The target is an SgcJ/EcaC family oxidoreductase from Actinomycetota.

Target sequence: MKAETPEHVIELFTEALNGGDVEGALALYEPEATFAPQPGEQVKGLEEIRAALDPFVALKPRMHGEITKVLTAGDVALVMNRWELEGRTRDGTAVEMRGHSADVLRRSPNAGWRLLIDDPWGGGG

Starting minibinder sequence: SDFFAGFDPELRALAEMLFGPFIRDYMSDEEKEAMRGMSPSELLEFLSEKLNRHNPNMEIRIRLR

The two are predicted to dock like this:
């Protein structure tokens, strides 16, 4: 579960969502991370991030992405990823979503790279 | 008012997260009143179209079965 590169964090996150693994996804965040569930909004810390991720995980999603930018300065990285998500609720409602994320990641010796700022919408607009 | 009260719990949670802040911050009282007269399908289409127009790099589509 430790990511050796900023890109690997995005790959592991995508795998966790596609596997319905909310705990695996949460393990990829810094404890003090923020997440933007919508433009102009943010939640902070793992409890709030879990609550924001639960509706997406419940969709049993198939998420795909293409990393469009990686910039690294020491133990900090910016990663932008054009992503698509398809899912379905238990009652059969179909959901499709697309966005372009801008994420800030941080590396620590003991944990590897993790998400510090997760903005699924921040790469464009 | 709770625009999503009649939704299945999973869909309600998703709709509140995706559209709740947008309704709060960008919809007029007249628009909110019109929304109360919409069917679930009409409401989701209306909100998705409004949100997508407001955020051009964002695309959300939700289709009831």
């Amino acid at each position: 579960m430790k990511a050796e590169t900023p890109e690997h964090v995005i790959e592991l996150f995508t795998e966790a969502l596609n596997g319905g693994d909310v705990e695996g996804a949460l393990a990829l965040y810094e404890p003090e991370a923020t997440f933007a569930p919508q433009p102009g909004e943010q939640v902070k810390g793992l409890e709030e991030i879990r609550a924001a991720l639960d509706p997406f995980v419940a969709l049993k999603p198939r998420m795909h992405g293409e990393i469009t930018k990686v910039l690294t300065a020491g133990d900090v990285a910016l990663v932008m990823n054009r992503w698509e998500l398809e899912g379905r609720t238990r009652d059969g409602t179909a959901v499709e979503m697309r966005g372009h994320s801008a994420d800030v990641l941080r590396r620590s010796p003991n944990a590897g790279w993790r998400l510090l700022i997760d903005d699924p919408w921040g790469g464009g607009g | 008012s709770d625009f999503f009260a009649g939704f299945d719990p999973e869909l309600r949670a998703l709709a509140e997260m995706l559209f709740g802040p947008f309704i709060r911050d960008y919809m007029s009282d007249e628009e909110k009143e019109a929304m109360r007269g919409m069917s679930p399908s009409e409401l989701l289409e209306f909100l998705s179209e409004k949100l997508n127009r407001h955020n051009p790099n964002m695309e959300i589509r939700i289709r009831l079965r």

Every structure and binding outcome here is computed, and none has been measured.

The first step, Arg63Lys on the binder's strand, is predicted to be neutral. Arginine makes a backbone hydrogen bond with the target's Ala94 and a salt bridge with its Glu96. Lysine keeps the backbone bond but loses the salt bridge despite its positive charge, which suggests that this charge pair contributes little. The starting design remains the running best.

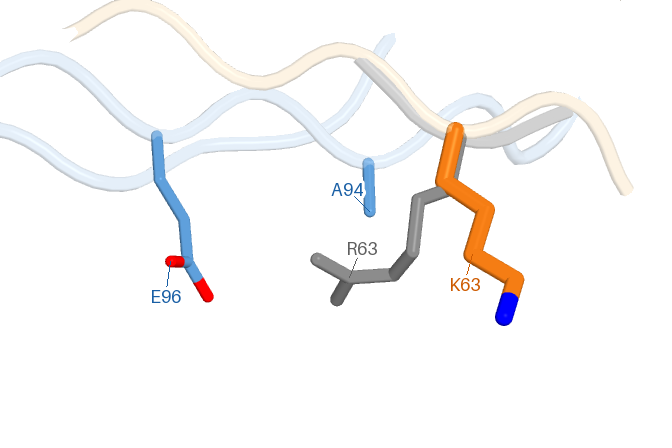
Arg63Lys beside Ala94 and Glu96, with the old side chain in gray, the new one in orange and the target's residues in blue. In every panel, a dashed line is a polar contact in that particular model; a bond that most other predictions lack is treated as absent in the text.

In silico, the Asp8Ala+Leu14Ile variant's affinity is on par with the running best. In a binder loop, alanine removes a negative charge close to the target's Asp91, but also most of the contact with it. On the first helix, isoleucine holds on to the target's Pro55, Phe56 and Leu59 while losing Val95. The replacements may each be harmless or may offset one another, and neither is kept.

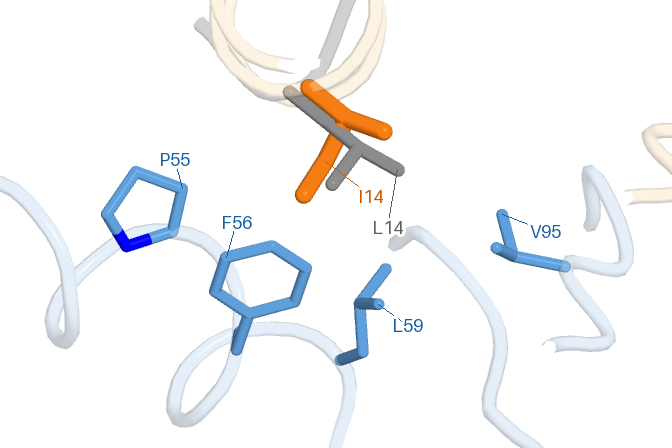
Leu14Ile with the target's Pro55, Phe56, Leu59 and Val95.

Met17Val+Asn57Ser leaves predicted binding about as it is. From the binder's first helix, methionine reaches the target's Pro37, Ala52, Pro55 and Phe56, whereas the shorter valine meets only Phe56. Serine, in the loop before the binder's strand, keeps the target's Gly124 and lets go of Gly125. Some of this packing seems dispensable, but the pair offers no reason to switch.

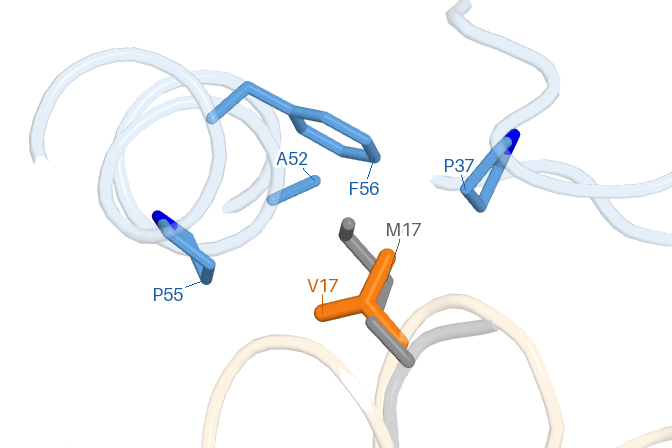
Met17Val with the target's Pro37, Ala52, Pro55 and Phe56.

Arg61Lys probably makes no difference to computed affinity. Both residues join the binder's strand to the target's Glu96 through a backbone hydrogen bond. Lysine also avoids arginine's close approach to the target's positively charged Arg98, but any repulsion it relieves appears too small to matter. Arg61 stays.

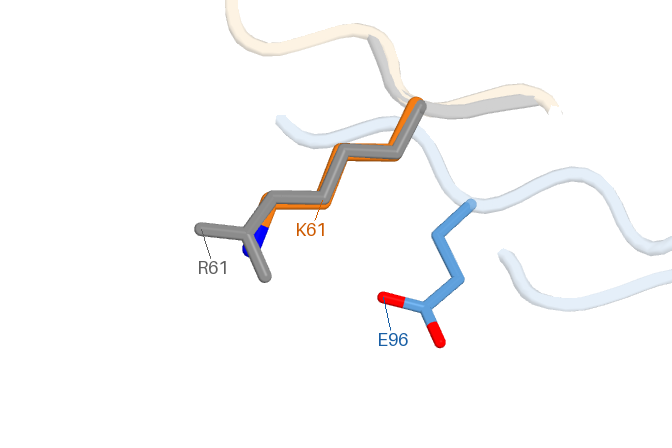
Arg61Lys next to the target's Glu96.

Met58Leu+Arg61Ser is predicted to compromise binding severely. Leucine, in the loop before the strand, still lies against the target's Pro39 and Trp121, but the binder as a whole shifts. The backbone at position 61 now bonds to the target's Arg98 instead of Glu96, and the binder's Leu11 leaves the target's Thr89 and Thr93. New contacts form elsewhere, apparently without making up the loss. Altered strand pairing is a plausible cause, though neither replacement can be singled out, and both are dropped.

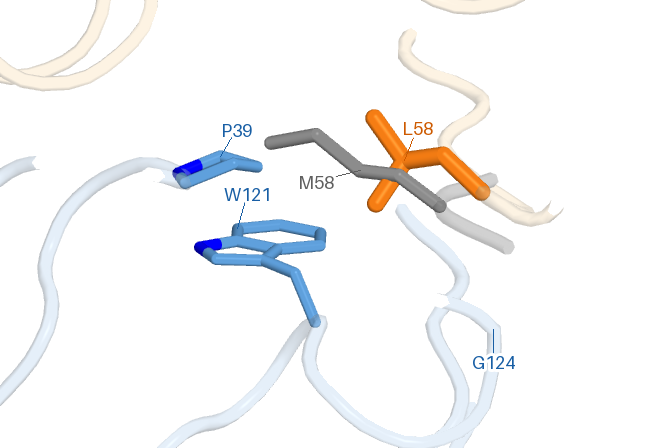
Met58Leu with the target's Pro39, Trp121 and Gly124, the old binder laid onto the new pose.

For Arg24Glu+Arg63Tyr, modelled affinity declines relative to the running best. Arg24, on the first helix, forms a salt bridge with the target's Glu41, while glutamate has the same charge as that partner and finds no lasting contact. Tyrosine keeps the strand's backbone bond to the target's Ala94 and rests against Ala94 and Glu96, without a salt bridge. Since Arg63Lys gave up that bridge harmlessly, suspicion falls on the charge reversal at 24, although tyrosine's bulk could also contribute. Both arginines stay.

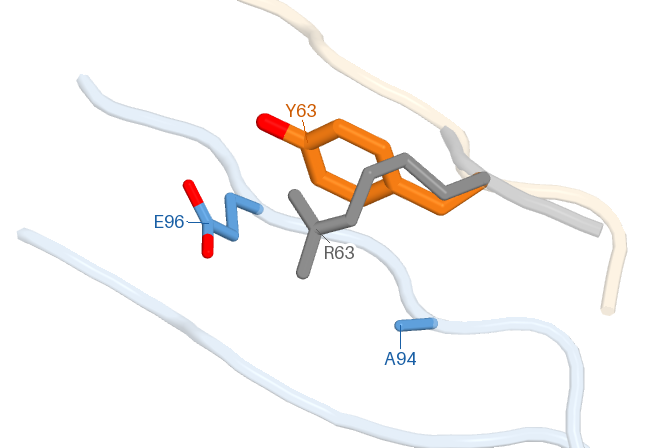
Arg63Tyr beside the target's Ala94 and Glu96.

Met17Tyr in the binder weakens predicted binding. Tyrosine retains the target's Pro37 and Ala52, and its backbone gains a hydrogen bond to Gln38, but methionine's contacts with Pro55 and Phe56 disappear. Valine, which was tolerated as part of a pair, still reached Phe56. This hydrophobic patch may therefore suit an aliphatic side chain that meets Phe56 better than a rigid ring with a polar tip. Met17 is retained.

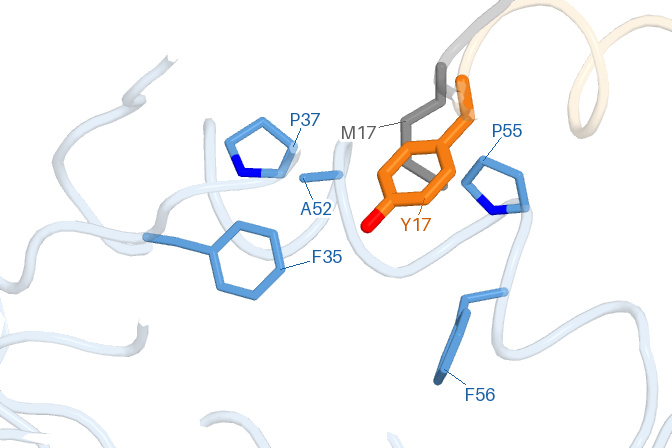
Met17Tyr among the target's Phe35, Pro37, Ala52, Pro55 and Phe56.

Ile62Leu looks like a neutral change in predicted affinity. Isoleucine sits in the binder's strand, against the target's Val95. Leucine has the same size and hydrophobic character but branches farther from the backbone, and only grazes Thr93, Ala94 and Val95. A snug fit to Val95 seems not to be essential, and the running best is unchanged.

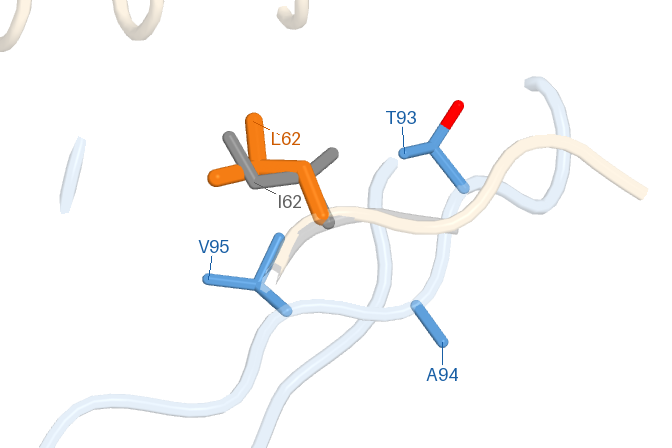
Ile62Leu opposite the target's Thr93, Ala94 and Val95.

In the model, Leu18Met appears to have little effect on binding. Leucine projects from the first helix onto the target's Phe56 and Met97. The longer, more flexible methionine keeps both and extends to Trp121. Either hydrophobic side chain seems to suit this spot, and with no clear gain from the added reach, Leu18 stays.

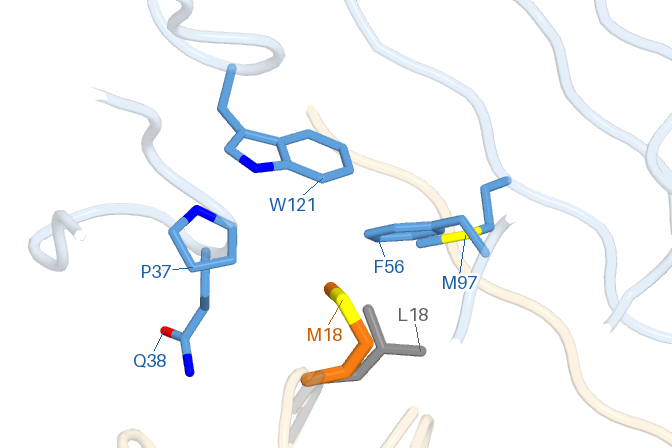
Leu18Met with the target's Pro37, Gln38, Phe56, Met97 and Trp121.

The Ile62Ser variant's computed affinity falls far below that of the running best. Serine gives up isoleucine's packing against the target's Val95 and only brushes that strand, but so did leucine, so these contacts alone do not explain the result. The likelier difference is that serine is small and polar, and hydrophobic bulk here may help seat the binder's helix as well as its strand. In keeping with that, the binder's Leu11 loses the target's Thr93, and its Leu14 loses Leu59. Serine is not adopted.

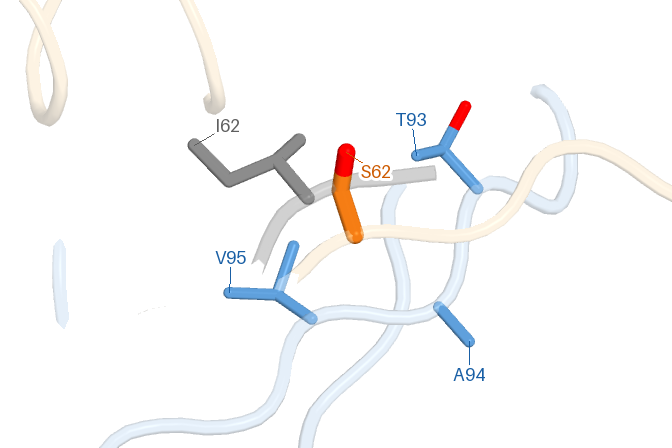
Ile62Ser opposite the target's Thr93, Ala94 and Val95.

Leu14Ile, now on its own, leaves predicted binding essentially unchanged. As before, isoleucine covers the target's Pro55, Phe56 and Leu59 but misses Val95. The binder's Leu11 also loses the target's Thr89, and its Ile60 loses Met97. Hydrophobic cover of the target's helix may matter more here than the exact branching of the side chain. Leu14 remains.

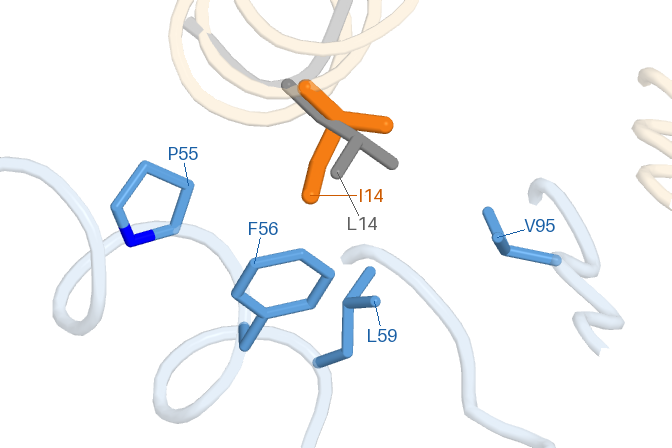
Leu14Ile alone, with the target's Pro55, Phe56, Leu59 and Val95.

Glu10Ser likely has no appreciable effect on modelled affinity. Glutamate, early in the first helix, leans on the target's Thr89 and makes both a salt bridge with Arg90 and a hydrogen bond to its backbone. Serine preserves only the hydrogen bond. The salt bridge seems expendable, perhaps because water competes well for surface charges. The replacement is not carried forward.

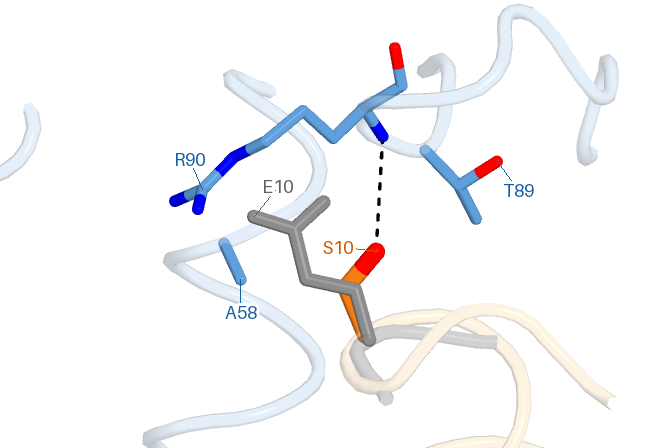
Glu10Ser near the target's Ala58, Thr89 and Arg90.

Met58Ala+Ile62Ala is expected to reduce binding sharply. Alanine at 58 still touches the target's Pro39 but no longer reaches Trp121, and alanine at 62 loses Val95, only skimming Glu96 and Met97. The binder shifts, and its Leu11 comes away from the target's Thr89 and Thr93. Removing hydrophobic bulk both before and within the strand plausibly unseats it, though the cost cannot be divided between the replacements. Both are discarded.

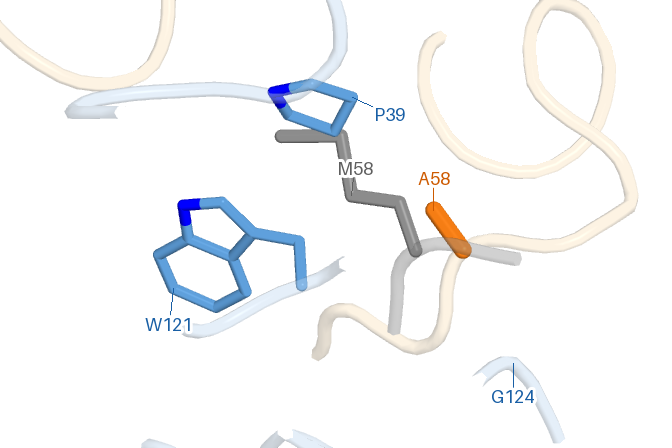
Met58Ala with the target's Pro39, Trp121 and Gly124, the old binder laid onto the new pose.

In silico, Met58Trp leaves affinity far below the running best. Tryptophan meets the target's Pro39 and Trp121 just as methionine does, so the contacts do not account for the drop. One possibility is that the site needs methionine's slender, flexible chain. That would also fit the poor showing of leucine and alanine, though each came with another replacement. Met58 stays.

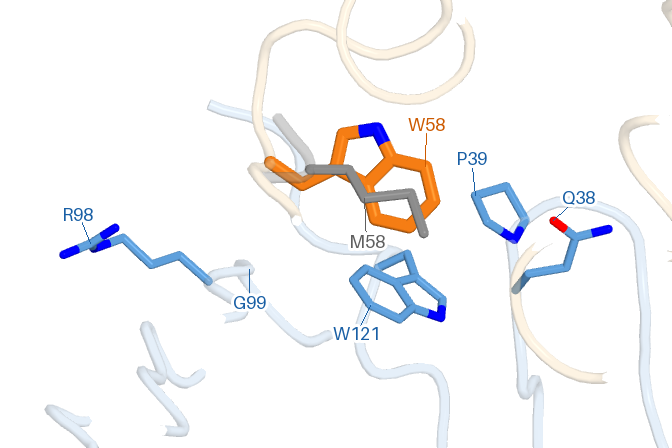
Met58Trp among the target's Gln38, Pro39, Arg98, Gly99 and Trp121.

Glu10Leu leaves computed binding about where it was. Leucine abandons both polar links to the target's Arg90, keeps Thr89, and settles against Pro55, Ala58 and Leu59 on the target's helix. Hydrophobic packing may be making up for the lost hydrogen bond. With glutamate, serine and leucine performing alike, this binder position looks permissive, and Glu10 is retained.

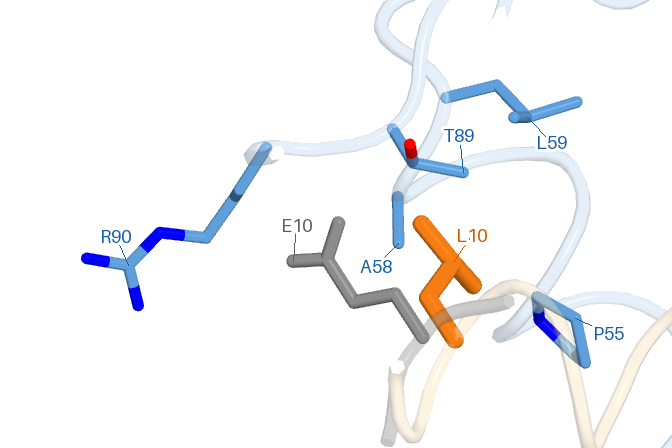
Glu10Leu with the target's Pro55, Ala58, Leu59, Thr89 and Arg90.

Arg65Pro brings a predicted gain in affinity. At the binder's C-terminus, just past the strand, arginine touches only the target's Gly92, while proline rests against both Gly92 and Thr93. Its compact ring restricts the backbone and may steady the tail against the target. The binder's Leu11 loses the target's Thr89, as it did in several neutral steps, so that contact seems minor. This variant becomes the running best.

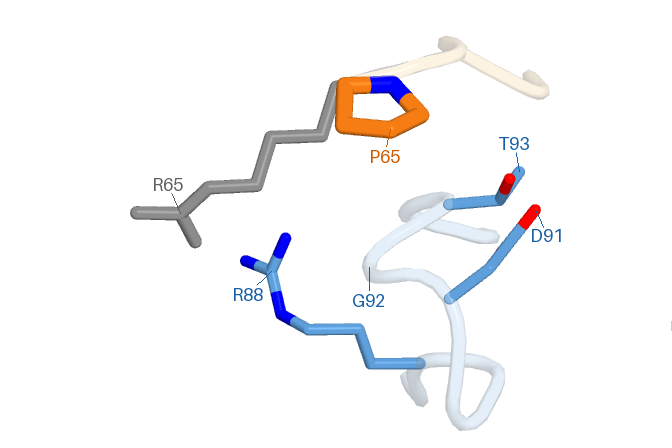
Arg65Pro beside the target's Arg88, Asp91, Gly92 and Thr93.

Added to the Pro65 design, Leu51Trp+Leu64Met appears to boost binding in the predictions. Leu51, on the binder's third helix, has no stable contact with the target. Tryptophan reaches across to Gln38, Pro39 and Trp121 and hydrogen bonds to Gln38, a good use of a broad ring carrying an NH donor. Nearby, the binder's Met58 gives up the target's Pro39 but keeps Trp121. In the tail, methionine at 64 has less contact with the target's Thr93 than leucine did. Tryptophan is thus the likelier source of the gain, but it is not tested alone, and both replacements join the running best.

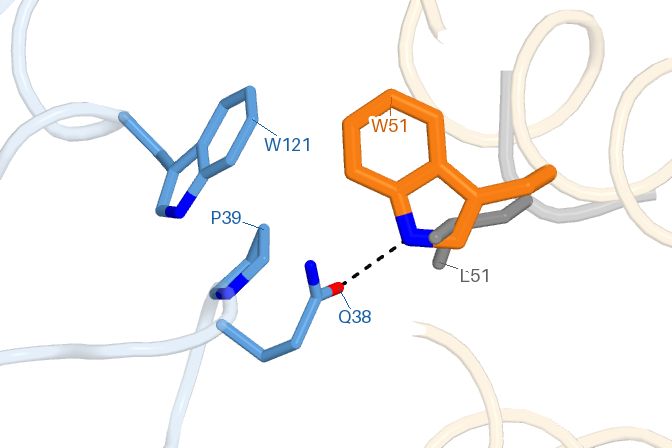
Leu51Trp with the target's Gln38, Pro39 and Trp121.

Gly20Ser leaves modelled affinity on par with the running best. Neither glycine nor serine at this position in the first helix makes a persistent contact with the target, so the added hydroxyl has no evident partner there. Gly20 stays.

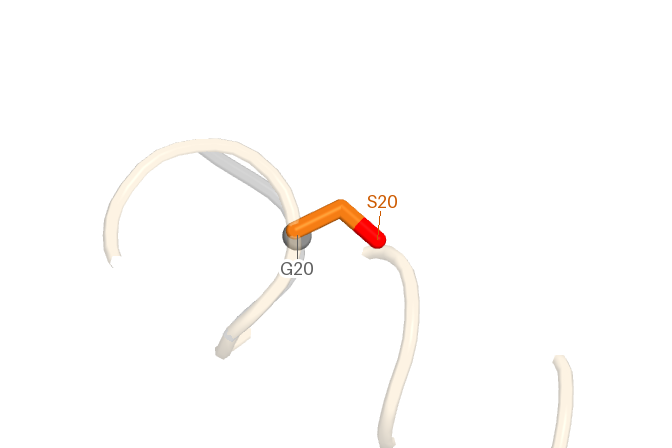
Gly20Ser, with no target residue close enough to be drawn.

The best design overall carries Leu51Trp+Leu64Met+Arg65Pro. It is predicted to bind far better than the starting design, and its interface is modelled with confidence.

Final sequence: SDFFAGFDPELRALAEMLFGPFIRDYMSDEEKEAMRGMSPSELLEFLSEKWNRHNPNMEIRIRMP

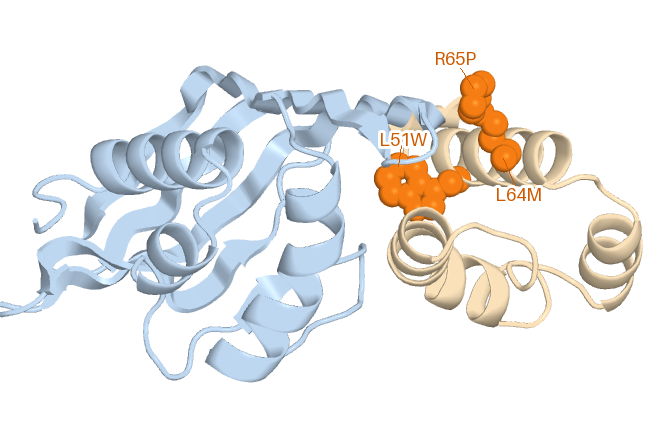
The whole final complex, with the target in pale blue, the binder in pale orange and the side chains that differ from the start as orange spheres.

For this target, the predictions favor a binder strand whose backbone, at positions 59, 61 and 63, pairs with the target's Arg98, Glu96 and Ala94. The side chains that appear most important are the binder's Met58, against the target's Trp121, and a sizeable hydrophobic residue such as isoleucine or leucine at 62, facing the target's Val95. On the first helix, nonpolar, nonaromatic side chains at 14, 17 and 18 suit the patch around the target's Phe56, and Arg24 is probably worth keeping opposite the target's Glu41. The predicted gains come with proline at 65, against the target's Gly92 and Thr93, and with tryptophan at 51, against its Gln38, Pro39 and Trp121, the latter seen only alongside Met64.

The predictions are forgiving at binder position 10 and accept lysine at 61 or 63, so the salt bridges to the target's Arg90 and Glu96 seem optional. They disfavor tyrosine at 17, tryptophan at 58 and serine at 62. On the less direct evidence of paired replacements, they also argue against reversing the charge at 24, and against changes around 58, 61 and 62 that move the binder out of its pose.